# Swapping side chains on a minibinder for a PqqD family protein

Our target is a PqqD family protein from Actinomycetes.

Here is its sequence: MPLHRERGVDVTVNPDGWLVLRCGQTGEEHFYPPPFTVAWIALQRWGGNPHLATDEIAEMWQEDRSETFTAVEKWLDELRSAGLIRDDLS

And here is the minibinder we start from: MTVEEIIAELRRFLERLERTDNRLEALPETPRVRAALKFLRTVMALMRIHIEEVLATPEPDLENEAAWYEFFGRDLAEAEEEARAIEGQ

Predicted complex (target, then binder):
Amino acid sequence: MPLHRERGVDVTVNPDGWLVLRCGQTGEEHFYPPPFTVAWIALQRWGGNPHLATDEIAEMWQEDRSETFTAVEKWLDELRSAGLIRDDLS
Amino acid sequence: MTVEEIIAELRRFLERLERTDNRLEALPETPRVRAALKFLRTVMALMRIHIEEVLATPEPDLENEAAWYEFFGRDLAEAEEEARAIEGQ
């Protein structure tokens, strides 16, 4: 299922390369270092498909695809639990 | 500096990063070399993405672009210095 940011979540990439996700409902800001910025952009590039994004990320860093997917999914679970992303069920 | 001049400099930064990548790839694979390559490849990825976004922007904000240029310049220097430090071991 494609993944999308939740309604009311603002996404900013700071000029220091950090990814900032701001929940509009709580005002909480979540900061992720530059490797996660690359992962986020790859996810958007591939329409929220975590498998296709993982393929690009693993190729980019020349890392094992399975290990990369595990790390990406763990991070996505954290974003999901924080109410920052959702599965596209429609 | 104009936005066009900044982009030209970022393309030159990418060339330097690619050469640094080649230097690190020629070294024995250690945790320090792997970390340096990951940092450098993250910077290159961000830089390529940024150039594409600026080129697609009709009127880029010079103040914003100068801030990104300064960030990329710092990270380039860090990557090159780390490569030299590893080579000097």
């Amino acid at each position: 299922m494609p993944l999308h940011r939740e309604r009311g979540v603002d996404v900013t990439v700071n000029p220091d390369g950090w990814l900032v996700l701001r929940c509009g409902q709580t005002g909480e800001e979540h900061f992720y270092p530059p490797p996660f910025t690359v992962a986020w952009i790859a996810l958007q590039r591939w329409g929220g498909n975590p498998h296709l994004a993982t393929d690009e990320i693993a190729e980019m860093w020349q890392e094992d695809r399975s290990e990369t997917f595990t790390a990406v999914e763990k991070w996505l679970d954290e974003l999901r639990s924080a109410g920052l992303i959702r599965d596209d069920l429609s | 500096m104009t936005v066009e001049e900044i982009i030209a400099e970022l393309r030159r930064f990418l060339e330097r990063l690619e050469r640094t990548d080649n230097r690190l790839e020629a070294l024995p694979e250690t945790p320090r070399v792997r970390a340096a390559l990951k940092f450098l490849r993250t910077v290159m990825a961000l830089m390529r993405i940024h150039i594409e976004e600026v080129l697609a922007t009709p009127e880029p904000d010079l103040e914003n672009e100068a801030a990104w240029y300064e960030f990329f310049g710092r990270d380039l220097a860090e990557a090159e210095e780390e490569a030299r430090a590893i080579e000097g071991q």

Every structure and every change in binding we discuss is computed, not measured.

## T42I

We begin with the starting design as the current lead, and with T42I. The binder's T42, on helix 2, sits against the target's P34 and P35 and forms a hydrogen bond with its W61.

Basically, T42I pushes predicted binding sharply downward. The mutant cannot be placed on the target with confidence, so we have no new contacts to read. Isoleucine is bulkier than threonine and has no hydroxyl, so crowding or a lost hydrogen bond may be responsible.

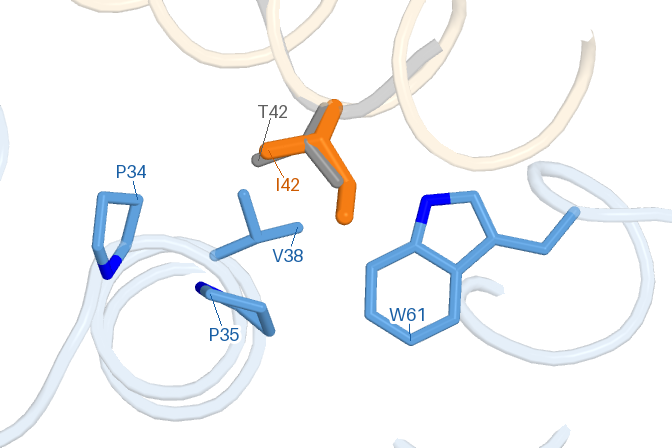
T42I is shown beside the target's P34, P35, V38 and W61, with the old side chain gray, the new one orange and target residues blue. Only one of the repeated predictions is pictured each time, with dashes for its possible hydrogen bonds; the description keeps to bonds found in a majority of the models.

## R41N

Next door on helix 2 we have R41N. The binder's arginine lies against the target's W61 and Q62.

Once R41N is in the sequence, affinity is expected to be far lower. Again, no reliable bound arrangement emerges. Asparagine is much shorter and uncharged, and it probably cannot span the gap to the target. We keep R41.

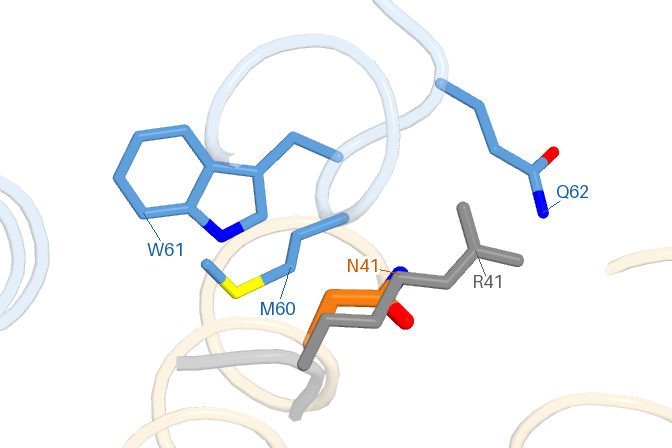
Here is R41N with the target's M60, W61 and Q62.

## K38I

One turn back along the helix comes K38I. This lysine rests on the target's W61 and makes a salt bridge with its E63.

If we introduce K38I, what we see is much looser predicted binding, with no trustworthy placement of the binder. The swap changes both charge and shape: a long, flexible chain becomes one that branches beside the backbone, which may fit poorly against the target's tryptophan. This mutant alone cannot separate the two effects.

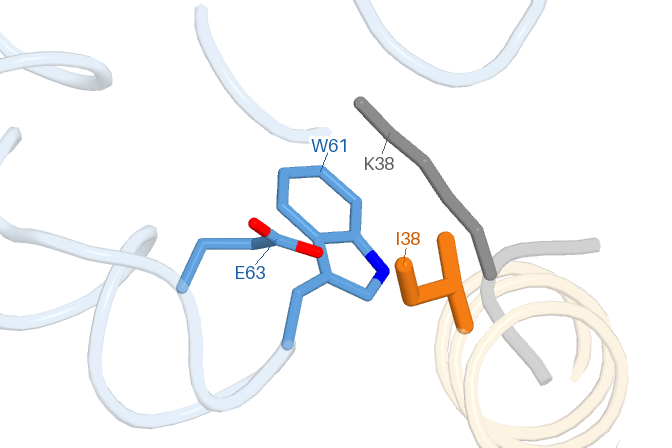
K38I appears beside the target's W61 and E63.

## L46M

Now take L46M, still on helix 2. The binder's leucine touches T37 and V38, on a helix of the target.

Basically, L46M sends modelled binding a long way down. The complex is too uncertain for us to name contacts. Both side chains are hydrophobic, so we might infer that leucine's compact, branched shape is what suits this spot. The starting design remains the current lead.

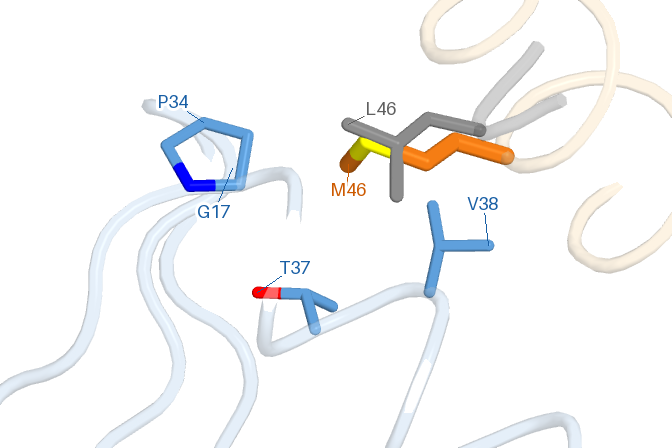
Around L46M we see the target's G17, P34, T37 and V38.

## W68F

Let's cross to helix 3 for W68F. The binder's tryptophan spreads over the target's V13, N14, P15 and G17, a stretch of strand and loop.

Once W68F is in place, predicted affinity is far higher, and this mutant becomes the current lead. F68 touches just the target's N14 and P15, and the binder's F71 lets go of the target's G17. Helix 2 adjusts as well. The binder's K38 now also leans on the target's E63, while its R41 leaves the target's W61 and Q62 to lie against M60 and hydrogen-bond to that residue's backbone.

So why would a smaller ring help? Perhaps tryptophan is too bulky here, and trimming it lets both helices settle more comfortably.

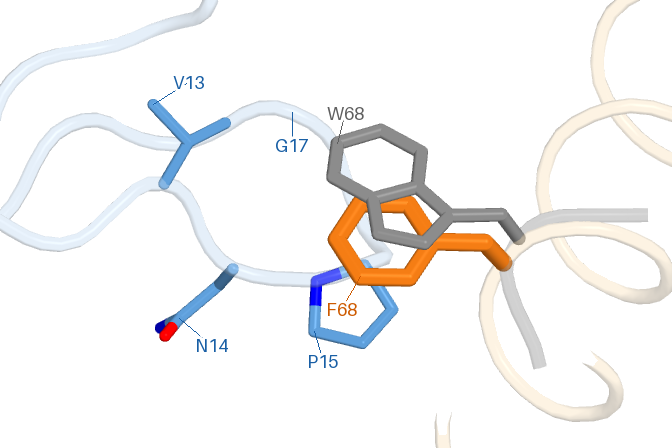
W68F is drawn with the target's V13, N14, P15 and G17.

## A45F

Carrying F68 along, we return to helix 2 for A45F. The alanine's methyl group meets the target's V38 and M60.

If we introduce A45F, the prediction is tighter binding, and this becomes the current lead. The ring keeps both partners and also reaches the target's I41. Nearby, the binder's T42 picks up the target's V38, although its R41 gives up the hydrogen bond to the target's M60 backbone. The likely gain is fuller coverage of a hydrophobic patch that alanine leaves partly open.

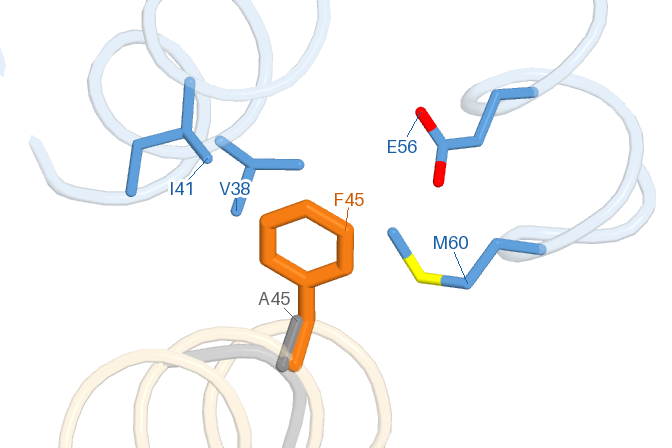
Here is A45F among the target's V38, I41, E56 and M60.

## F45L

The current lead now carries F45 and F68, and we try F45L. The ring we remove touches the target's V38, I41 and M60.

Basically, F45L drives computed binding steeply downward, and we get no dependable picture of the complex. Hydrophobic character alone is apparently insufficient; leucine may lack the reach and flat face of the ring. F45 stays.

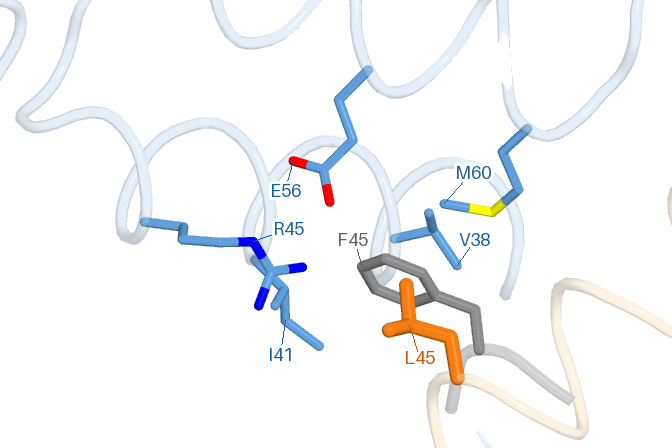
F45L is shown with the target's V38, I41, R45, E56 and M60.

## K38M

Next is K38M. In the current lead, the lysine lies against the target's W61 and E63 and pairs its charge with the latter.

Once K38M is in the sequence, expected affinity is about unchanged, so we keep the lysine. Methionine still touches the target's W61, and the binder's R34 takes over the salt bridge to E63.

Remember isoleucine at this position? Together, these mutants suggest that a long, unbranched chain matters more here than its charge, at least when a neighbor can supply one. But they are made in different backgrounds, so the comparison is imperfect.

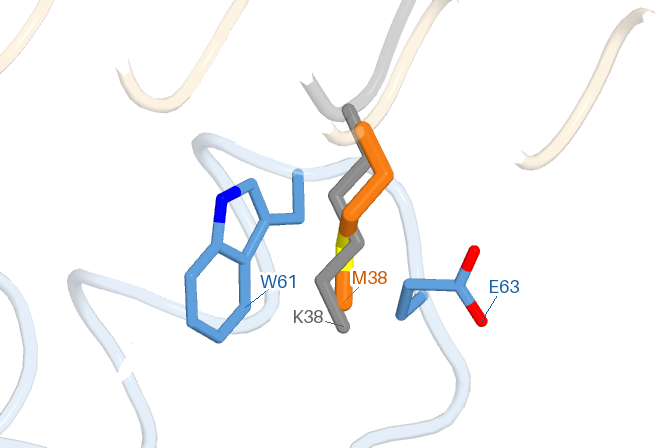
We see K38M beside the target's W61 and E63.

## F45M

Now consider F45M, again replacing the ring that covers the target's V38, I41 and M60.

If we make this swap, what we see is much weaker modelled binding. Methionine holds on to the target's V38 and M60 but misses I41. That missing contact may contribute, along with the cost of ordering a flexible chain. We stay with phenylalanine.

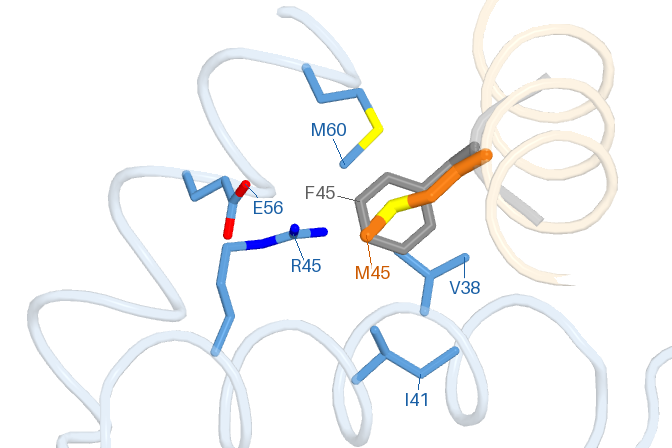
F45M appears with the target's V38, I41, R45, E56 and M60.

## E25S

Let's move to helix 1 for E25S. The binder's glutamate only grazes the target's Q62.

Basically, E25S moves predicted binding almost nowhere. Serine makes no lasting contact with the target, and although the binder's R41 gains a hydrogen bond to the backbone of the target's W61, the current lead stands. The glutamate probably contributes little to begin with.

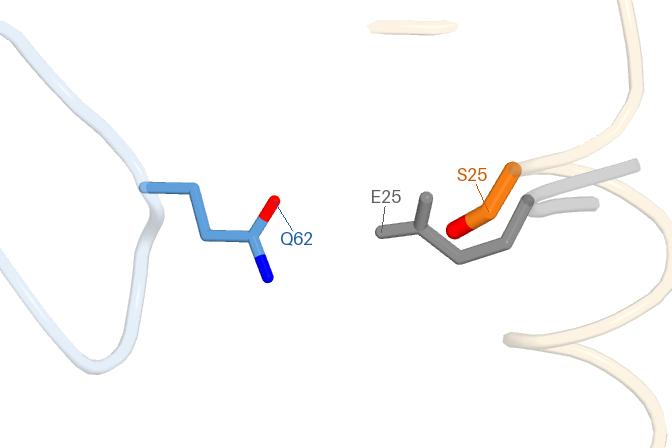
Here is E25S with the target's Q62.

## E25D

With E25D, we keep the negative charge but shorten the side chain that brushes the target's Q62.

Once E25D is in, computed affinity is essentially the same. Aspartate has similarly faint contact with that glutamine, so length seems unimportant here. We leave this swap behind.

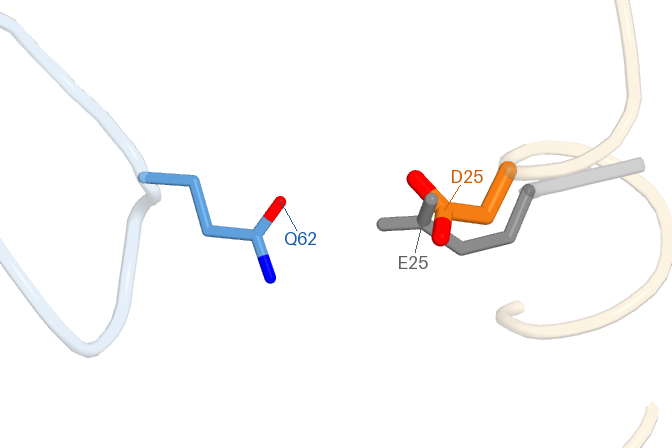
E25D is drawn near the target's Q62.

## E25G

E25G removes the side chain altogether from the position that skims the target's Q62.

If we introduce E25G, binding is predicted to hold roughly steady. Glycine has no persistent target contact, and the binder's R41 again bonds to the backbone of the target's W61. Glycine often destabilizes helices, but no clear penalty shows here. The current lead is unchanged.

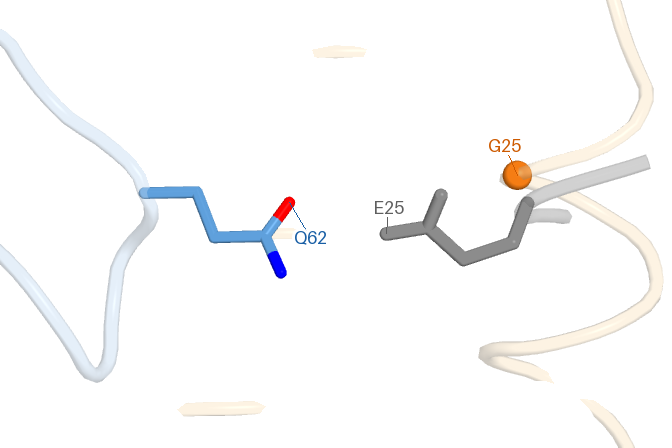
This view shows E25G and the target's Q62.

## E25T

E25T puts a small, branched side chain in place of the same glutamate, at the fringe of the target's Q62.

Basically, E25T leaves modelled binding about where it is. Threonine finds no stable partner on the target, while the binder's I49 gains contact with the target's R45, to no evident benefit. Position 25 looks too peripheral to matter much, and we keep E25.

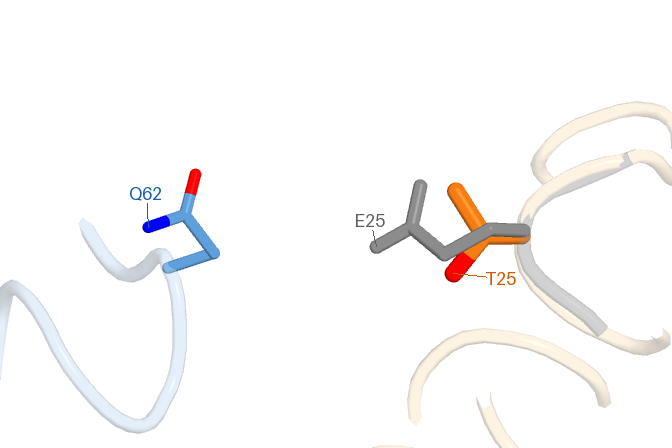
We see E25T alongside the target's Q62.

## F45Q

Back on helix 2, F45Q puts a polar amide where the ring meets the target's V38, I41 and M60.

Once F45Q is in the sequence, predicted affinity is lower, so F45 remains. Glutamine touches the target's V38 and M60, but not I41. The binder's T42 shifts from the target's V38 to P35, and its R41 bonds to the target's W61 backbone.

Only phenylalanine is seen to reach the target's I41 from here, which may underlie its advantage. The contacts don't clearly explain why glutamine costs less than leucine or methionine.

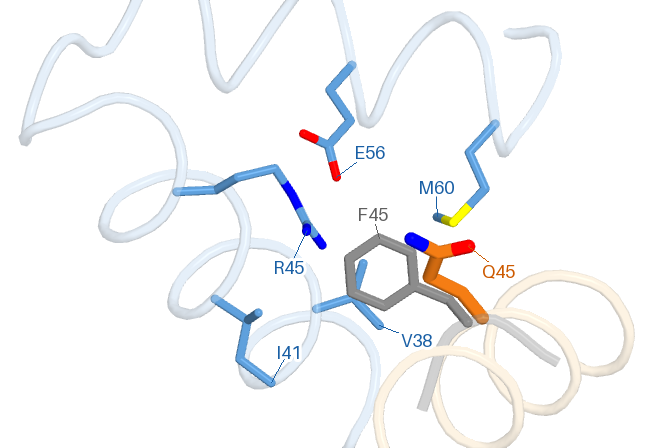
F45Q is shown among the target's V38, I41, R45, E56 and M60.

## T42I alongside F45 and F68

Now we make T42I in the current lead. Here the threonine touches the target's P34 and V38 and hydrogen-bonds to its W61.

If we introduce T42I, we get looser computed binding, though the drop is milder than in the starting design. Isoleucine contacts the target's P34, P35, V38 and W61, but the hydrogen bond is gone. The binder's K38 also loses its close packing against the target's E63. Broader nonpolar contact apparently cannot replace the hydroxyl, so we keep threonine.

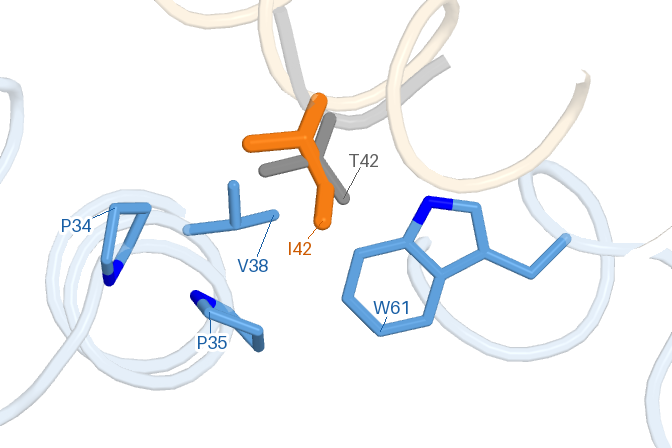
Here is T42I with the target's P34, P35, V38 and W61.

## F68I

On helix 3, F68I replaces the ring that rests against the target's N14 and P15.

Basically, F68I pushes expected binding neither up nor down to any clear degree, and the current lead stays. Isoleucine touches only the target's P15, which the binder's A67 no longer reaches. The binder's T42 trades the target's V38 for P35, and its R41 bonds to the target's W61 backbone. We can infer that an aromatic ring is optional here, and that being smaller than tryptophan may be what counts.

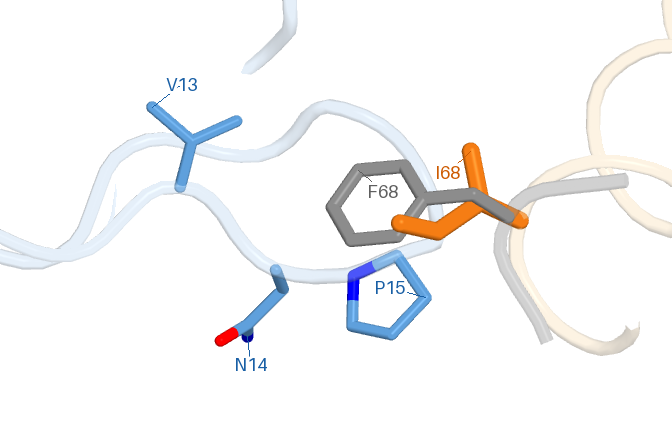
F68I appears beside the target's V13, N14 and P15.

## What this target wants

The best design in our series carries W68F and A45F, and it is predicted to bind far better than the starting design.

Here is its sequence: MTVEEIIAELRRFLERLERTDNRLEALPETPRVRAALKFLRTVMFLMRIHIEEVLATPEPDLENEAAFYEFFGRDLAEAEEEARAIEGQ

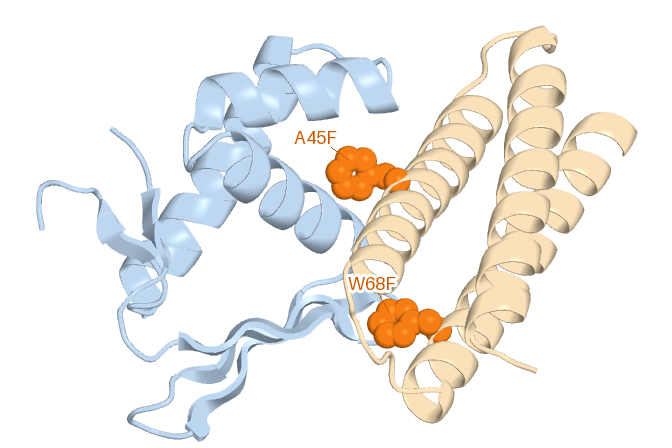
The whole final complex shows the target in pale blue and the binder in pale orange, with the side chains from W68F and A45F as orange spheres.

So what do the predictions favor? On the binder's helix 2, they favor phenylalanine at 45, covering the target's V38, I41 and M60. Beside it, the binder's L46 meets the target's T37 and V38, and its I49, which we never vary, meets the target's I41. They also favor threonine at 42 for its hydrogen bond to the target's W61, a long arginine at 41 against the target's M60, and lysine or methionine at 38, with a positive charge available for the target's E63.

On helix 3, they favor a medium-sized hydrophobic residue at 68, phenylalanine or isoleucine, over the target's P15. In the best design, the binder's unvaried A67 and F71 share that proline, and F71 also reaches the target's D16. On helix 1, position 25 tolerates everything we try.

And the predictions steer us away from tryptophan at binder position 68, isoleucine at 38 or 42, asparagine at 41, methionine at 46, and alanine, leucine, methionine or glutamine in place of the ring at 45.